A binder for this site on archaeal ribonuclease P protein component 2 faces a mixed chemical surface. Helices and strands present aliphatic and aromatic side chains among basic, acidic and amide groups, so covering the nonpolar parts must be reconciled with finding partners for the polar ones.

Target sequence: MSSLPTLRDKKRYIAFEITSEQTITRQEIGEETMNSICSLFGDTGASEINFGLMSYDGRYGIIRCARDRTTETRAALACMNKIHGSRVSIQVLGISGTIKGAIEKFIQQPLNKEP

Starting nanobody (VHH): QVQLVESGGGLVQPGGSLRLSCAASGFLLSLYYMTWVRQAPGKGPEWIADIKGEGITNRDDSTKGRFTISRDNAKNTLYLQMTSLKPEDTALYYCTARIGDDDEDEDPDHYRGPGTQVTVSS

None of these nanobodies has been made or assayed; all structures and outcomes are computed. Numbering is sequential along each chain, without an antibody scheme. Each trial makes substitutions in the parent, the best nanobody so far, and they carry forward only where stated.

## Trial 1: Leu31Phe and Glu54Asp

In CDR1, Leu31 packs against target Asp57, Tyr60 and Ile107 and makes a backbone hydrogen bond to Ser55; Glu54 in CDR2 grazes target Thr25 and Arg26. The variant is a far poorer predicted binder, with no reliable pose. Phenylalanine may be too bulky here, although neither substitution is isolated.

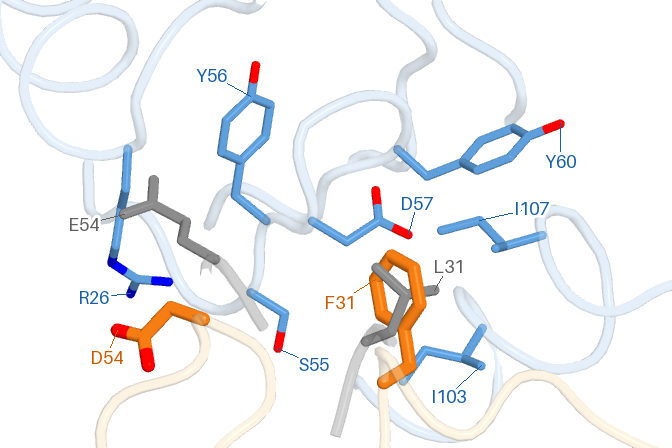
Leu31Phe and Glu54Asp, with old side chains gray, new ones orange and target residues, including Arg26, Tyr60 and Ile107, blue. These views use one predicted model apiece and draw its polar contacts as dashes; the discussion ignores those that don't recur across predictions.

## Trial 2: Ser30Tyr and Gly53Lys

Binder Ser30 rests against target Asp57 and hydrogen-bonds to it, while Gly53 brushes target Tyr56. Enlarging both gives a much poorer predicted binder that cannot be placed with confidence. Crowding at either position is plausible.

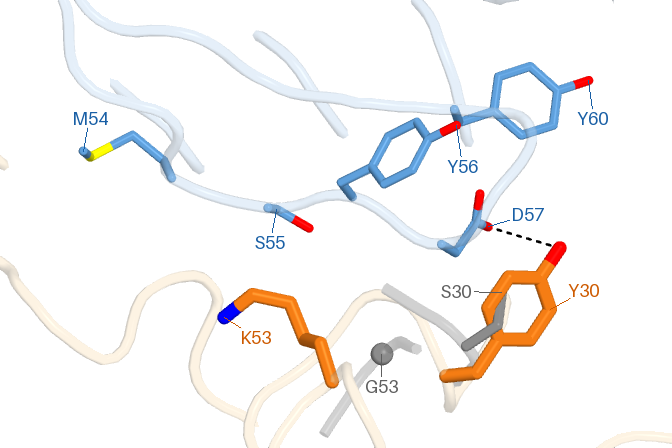
Ser30Tyr and Gly53Lys with target Tyr56, Asp57 and Tyr60.

## Trial 3: Gly26Asp and Asp101Thr

Gly26 makes a backbone hydrogen bond to target Asn112, and Asp101 in CDR3 lightly touches target Met54. The result is a comparable predicted binder, so the parent stays. Asp26 only skims target Gln108 and Asn112, and Thr101 keeps the light contact, suggesting that neither position contributes much in this pose.

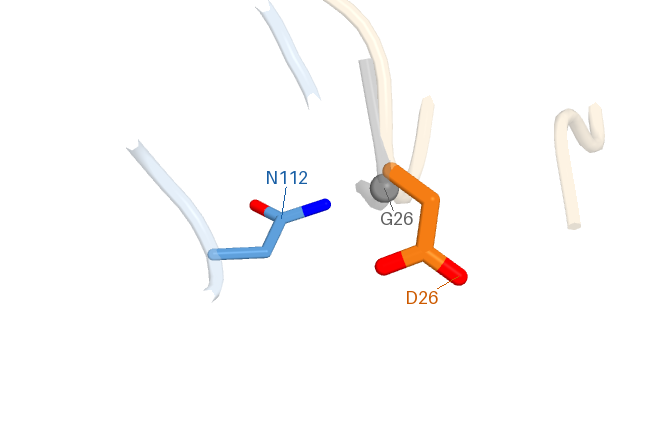
Gly26Asp with target Asn112.

## Trial 4: Lys52Tyr and Gly100Tyr

Neither Lys52 in CDR2 nor Gly100 in CDR3 contacts the target consistently. With two tyrosines, the design is a far better predicted binder and becomes the parent.

Tyr52 lies against target Arg26 and hydrogen-bonds to it, whereas Tyr100 just reaches target Met54. The pose shifts, bringing binder Leu31 onto target Tyr56 and binder Ile99 onto target Met54 and Ser55. A neutral ring probably suits the arginine better than a like-charged lysine does, but the gain belongs to the pair of substitutions.

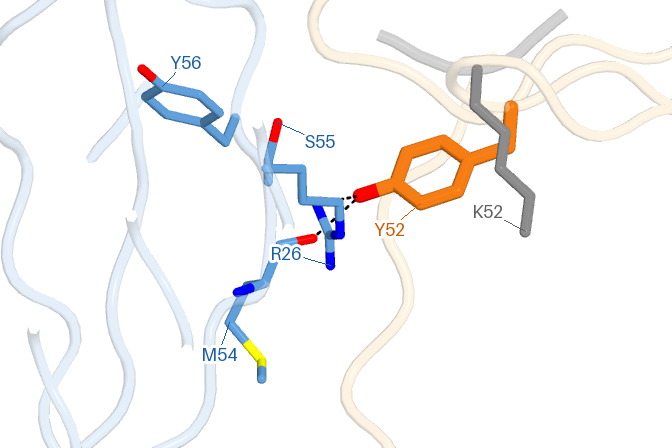
Lys52Tyr with target Arg26, Met54 and Tyr56.

## Trial 5: Asp101Glu

In the new parent, Asp101 forms salt bridges with target Lys11 and Arg64, hydrogen-bonds to Tyr13 and packs against Tyr13 and Met54. Lengthening it makes a much poorer predicted binder. Glu101 finds no steady partner, binder Asp102 loses its salt bridge to target Arg64, and binder Asp103 loses its hydrogen bond to target Asn50. Since charge is conserved, this network probably depends on side-chain length.

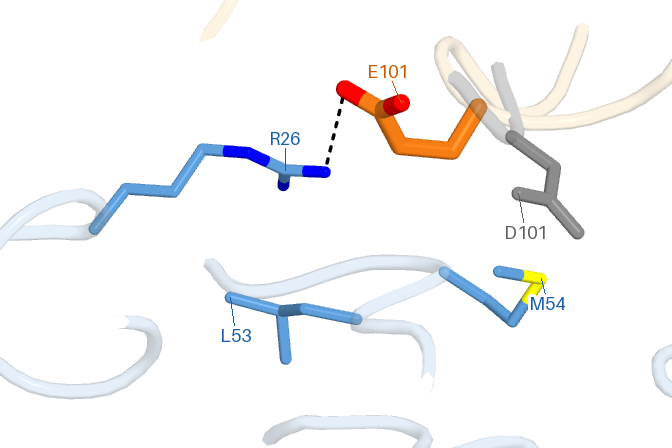
Asp101Glu, with the old binder overlaid on the new pose, and target Arg26, Leu53 and Met54.

## Trial 6: Tyr52Met and Ile99Trp

Tyr52 engages target Arg26, and binder Ile99 sits against the target's Met54, Ser55, Ile99 and Ile103. A far poorer predicted binder results. Met52 makes only glancing contacts, Trp99 rests on target Ile99 and Lys100, and the shifted pose sheds CDR1 packing while gaining CDR3 salt bridges. The missing phenol, the bulky indole or both may be responsible.

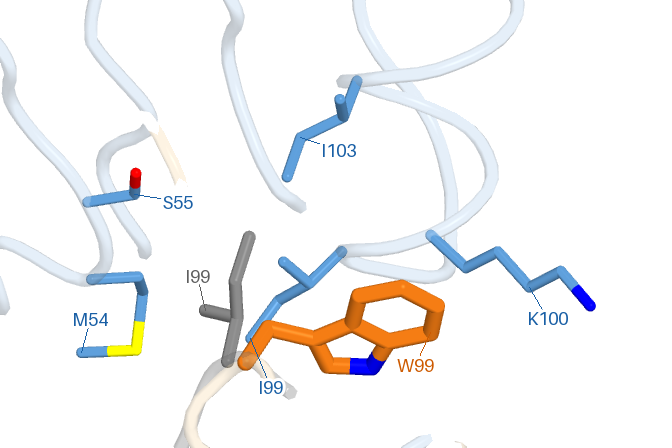
Ile99Trp with target Met54, Ile99, Lys100 and Ile103.

## Trial 7: Ser30Val

Ser30, a hydrogen-bond partner of target Asp57, now changes alone. The variant is a far poorer predicted binder and has no dependable pose. Valine presumably puts a branched, nonpolar group beside a carboxylate that favors a hydroxyl.

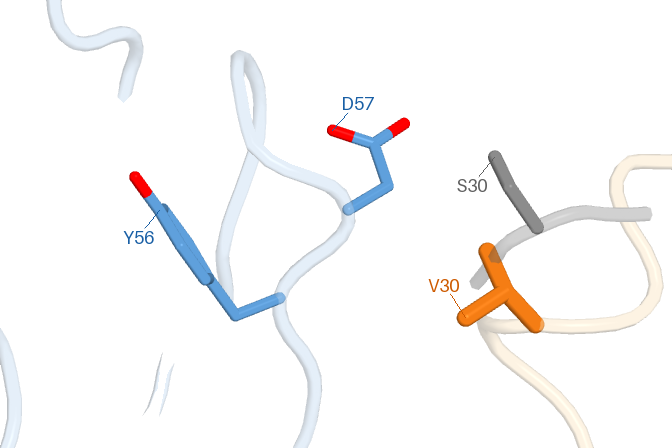
Ser30Val with target Tyr56 and Asp57.

## Trial 8: Leu28Val and Ser30Gly

Leu28 in CDR1 lies against target Tyr60 and Leu111, while Ser30 bonds to target Asp57. Shortening both yields a poorer predicted binder. Val28 makes a backbone hydrogen bond to target Gln108 but lacks leucine's packing, and Gly30 hardly touches the surface. The pose also moves, separating binder Tyr52 from target Arg26; packing gained elsewhere apparently does not compensate.

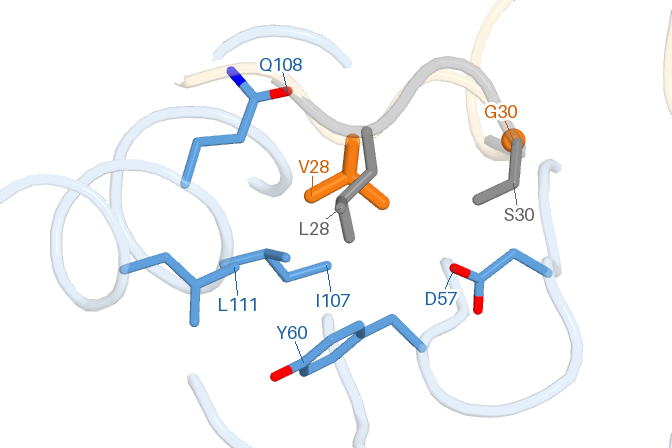
Leu28Val and Ser30Gly with target Asp57, Tyr60, Gln108 and Leu111.

## Trial 9: Leu28Ser

This substitution makes Leu28, the partner of target Tyr60 and Leu111, small and polar. The design is a much poorer predicted binder. Ser28 hydrogen-bonds to target Asp57, but the packing disappears, as does the bond from binder Tyr32 to target Gln108. A polar contact seems an inadequate replacement for nonpolar burial here.

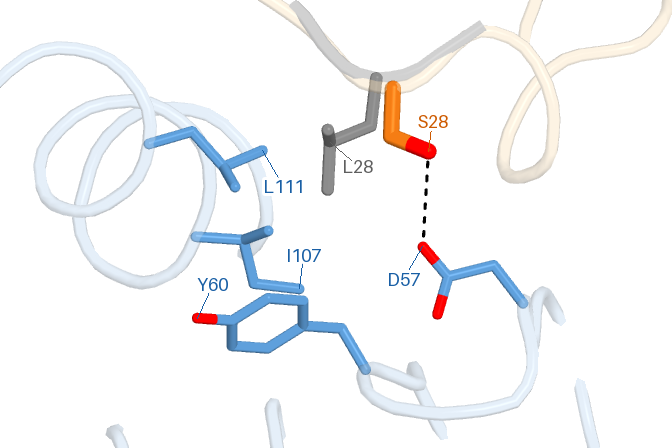
Leu28Ser with target Asp57, Tyr60 and Leu111.

## Trial 10: Leu31His

Leu31 nestles among target Tyr56, Asp57, Tyr60 and Ile107. Histidine there gives a far poorer predicted binder. It hydrogen-bonds to target Ser55 and Asp57 and still packs extensively, but the pose changes and binder Tyr52 leaves target Arg26. Consistent with trial 1, this pocket may fit an aliphatic side chain better than a ring.

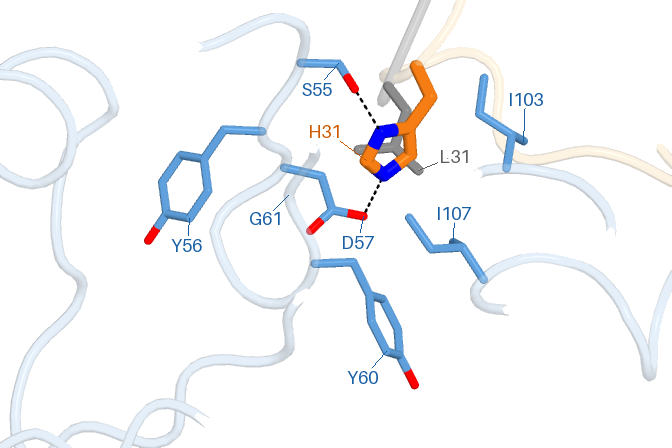
Leu31His with target Ser55, Asp57, Tyr60 and Ile107.

## Trial 11: Ile99Phe and Asp103Gln

Binder Ile99 covers the patch around target Met54. Asp103 packs against target Lys11 and Arg64, forming a salt bridge to the latter and a hydrogen bond to Asn50. Together the substitutions produce a much poorer predicted binder. Phe99 exchanges target Met54 and Ser55 for Lys100, and Gln103 only grazes target Asn50 and Arg64. Either altered shape or lost charge could account for this.

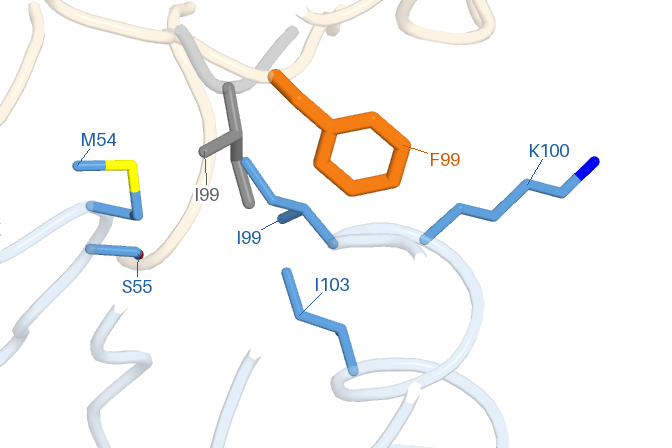
Ile99Phe with target Met54, Ile99, Lys100 and Ile103.

## Trial 12: Tyr111Val

Tyr111 in CDR3 hydrogen-bonds to target Glu104 and Gln108. The valine variant is a far poorer predicted binder. Val111 has no lasting contact, probably because it lacks both reach and a hydroxyl, and binder Phe27 and Asp103 also lose packing.

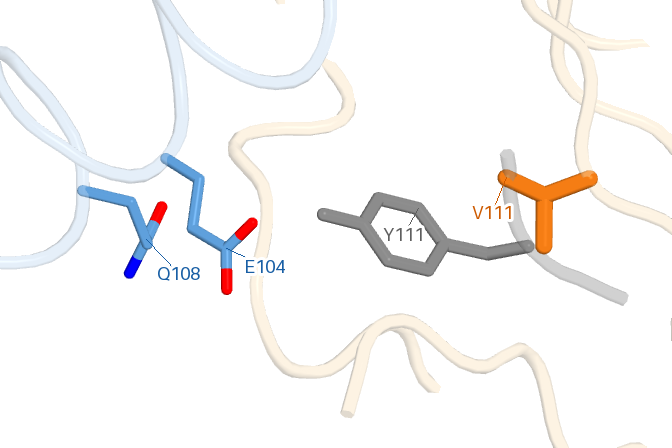
Tyr111Val with target Glu104 and Gln108.

## Trial 13: Tyr32Arg

Tyr32 in CDR1 hydrogen-bonds to target Gln108. With arginine, the design is a much poorer predicted binder. Arg32 merely brushes target Ile103, Glu104 and Gln108, and a pose shift removes packing by binder Phe27, Leu28 and Ile99. A flexible, charged chain may not brace the loop as the ring does.

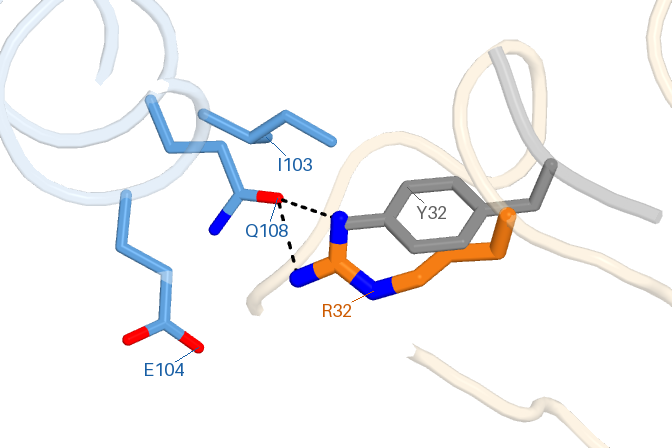
Tyr32Arg with target Ile103, Glu104 and Gln108.

## Trial 14: Phe27Leu

Phe27 in CDR1 leans on target Gln108. Leucine makes a better predicted binder, which becomes the parent. Leu27 touches that glutamine only lightly, while binder His110 gains packing against target Ile99. The local contacts do not explain the gain, which may be indirect.

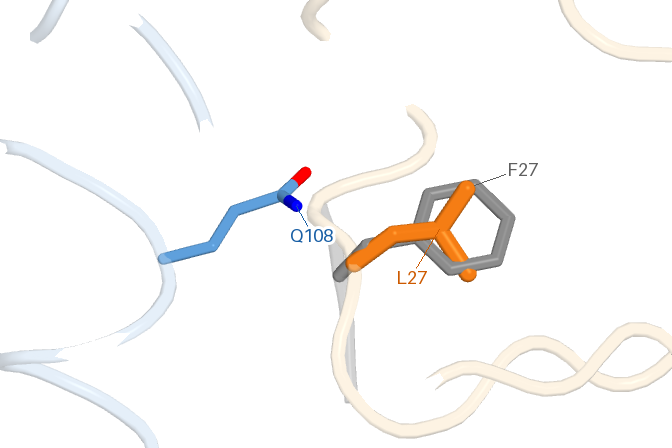
Phe27Leu with target Gln108.

## Trial 15: Glu104Asp and His110Asp

In CDR3, binder Glu104 forms a salt bridge with target Lys11, and His110 rests on target Ile99 and Lys100. The outcome is a far poorer predicted binder. Neither aspartate holds a contact, and binder Tyr52 disengages from target Arg26. Asp104 may fall short of its partner, or Asp110 may be ill suited to nonpolar packing.

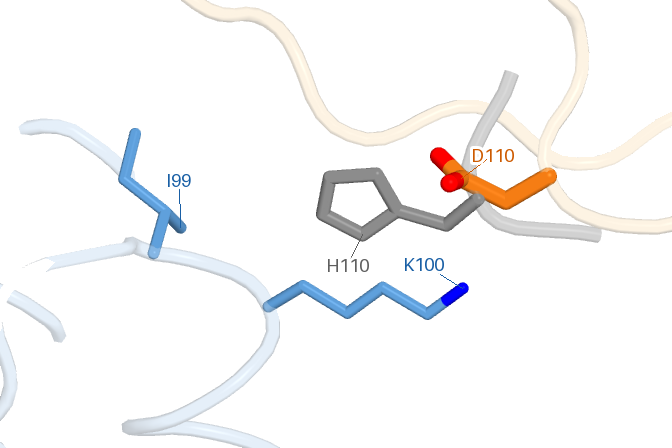
His110Asp with target Ile99 and Lys100.

## Trial 16: Glu104Arg

Here the charge of binder Glu104, paired with target Lys11, is reversed. This too is a much poorer predicted binder. Arg104 only skims target Leu7, plausibly repelled by the lysine, and a new salt bridge from binder Asp103 to target Lys11 does not rescue the design.

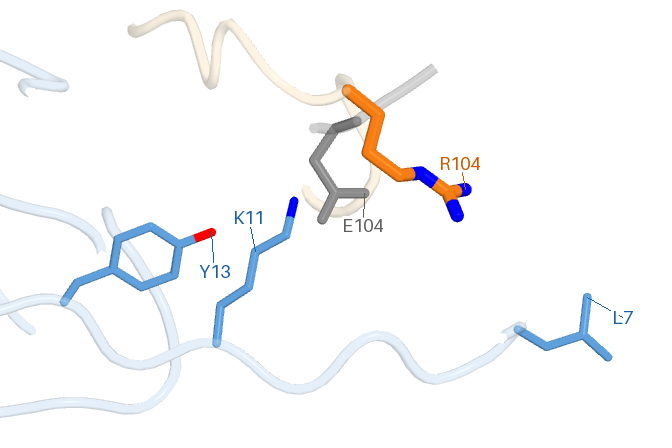
Glu104Arg with target Leu7, Lys11 and Tyr13.

## Trial 17: Tyr32Leu and Tyr52Lys

Tyr32 packs against target Ile103 and bonds to Gln108; Tyr52 engages target Arg26 and the Tyr56 backbone. Replacing both leaves a far poorer predicted binder whose pose is uncertain. Loss of the rings and their hydroxyls is a likely cause, though each substitution's share is unknown.

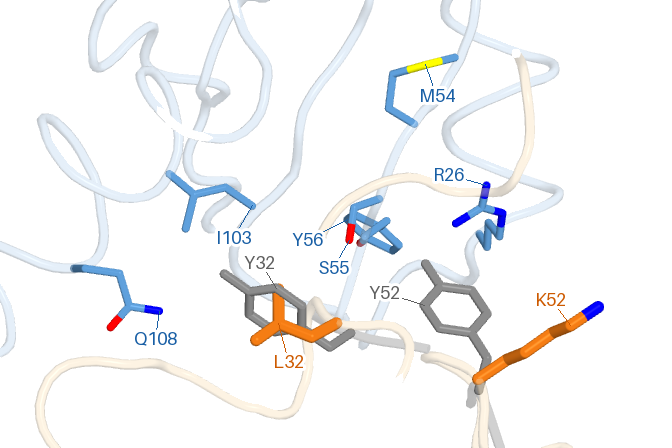
Tyr32Leu and Tyr52Lys with target Arg26, Tyr56, Ile103 and Gln108.

## Trial 18: Asp103Ala

Asp103 contacts target Lys11, Asn50 and Arg64. Truncating it is enough to give a much poorer predicted binder. Ala103 has no stable contact, binder Asp101 loses its salt bridge to target Lys11, and binder Gly26 loses a backbone bond to target Gln108. The carboxylate probably helps anchor CDR3 on the basic patch.

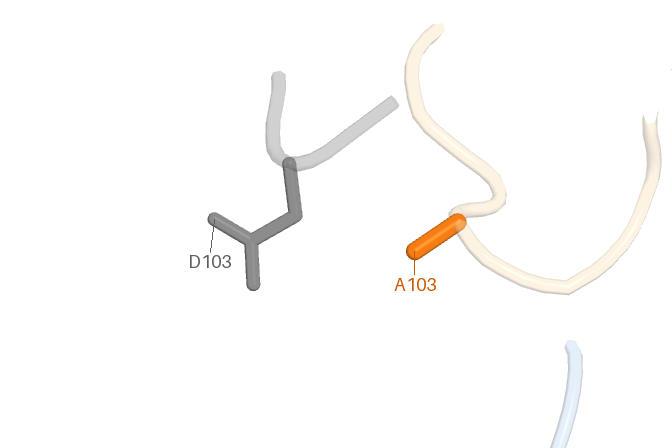
Asp103Ala, with the old binder overlaid on the new pose and no target residue near enough to draw.

## Trial 19: Ile99Ala and Tyr100His

Binder Ile99 contacts target Met54, Ser55, Ile99 and Ile103, while Tyr100 grazes the methionine. The variant is a far poorer predicted binder. His100 packs against target Met54, but Ala99 scarcely reaches target Ile99, and in the shifted pose binder Asp101 loses its bonds to target Lys11 and Tyr13. Alanine may underfill the patch, although histidine could also contribute.

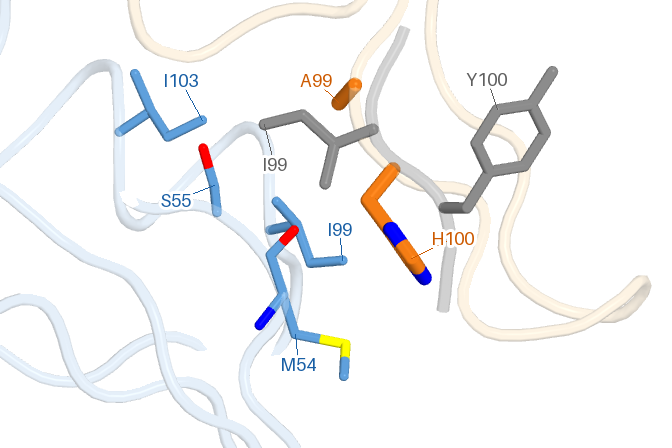
Ile99Ala and Tyr100His with target Met54, Ser55, Ile99 and Ile103.

## Final design and target preferences

The best design, from trial 14, carries Phe27Leu, Lys52Tyr and Gly100Tyr. It is a far better predicted binder than the start, and its interface is modelled with confidence.

Final sequence: QVQLVESGGGLVQPGGSLRLSCAASGLLLSLYYMTWVRQAPGKGPEWIADIYGEGITNRDDSTKGRFTISRDNAKNTLYLQMTSLKPEDTALYYCTARIYDDDEDEDPDHYRGPGTQVTVSS

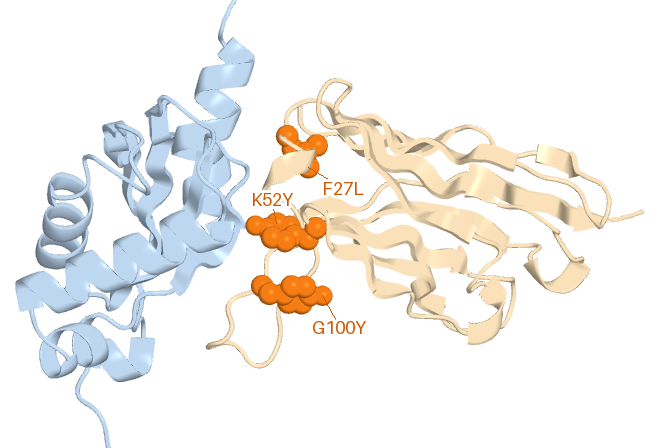
The final complex, with the target pale blue, the binder pale orange and side chains that differ from the start as orange spheres.

The predictions favor medium-sized aliphatic side chains over the target's nonpolar patches: binder Leu28 and Leu31 around target Tyr60, and binder Ile99 against target Met54 and Ile103. Nearby polar groups are matched by hydroxyls, with binder Ser30, Tyr32, Tyr52 and Tyr111 bonding to target Asp57, Gln108, Arg26 and Glu104, respectively. The target's basic Lys11 and Arg64 favor the acidic CDR3 stretch from Asp101 to Glu104, where length appears to matter alongside charge. Leucine is preferred to phenylalanine at binder position 27, for reasons that remain unclear.

In the binder, the predictions argue against removing or reversing those acidic charges, lengthening Asp101, making Leu28 or Leu31 polar, and discarding the bonding hydroxyls. Rings or alanine at position 99 also look unfavorable, although that evidence comes only from paired substitutions. New hydrogen bonds or salt bridges are not expected to help when they come at the cost of established packing.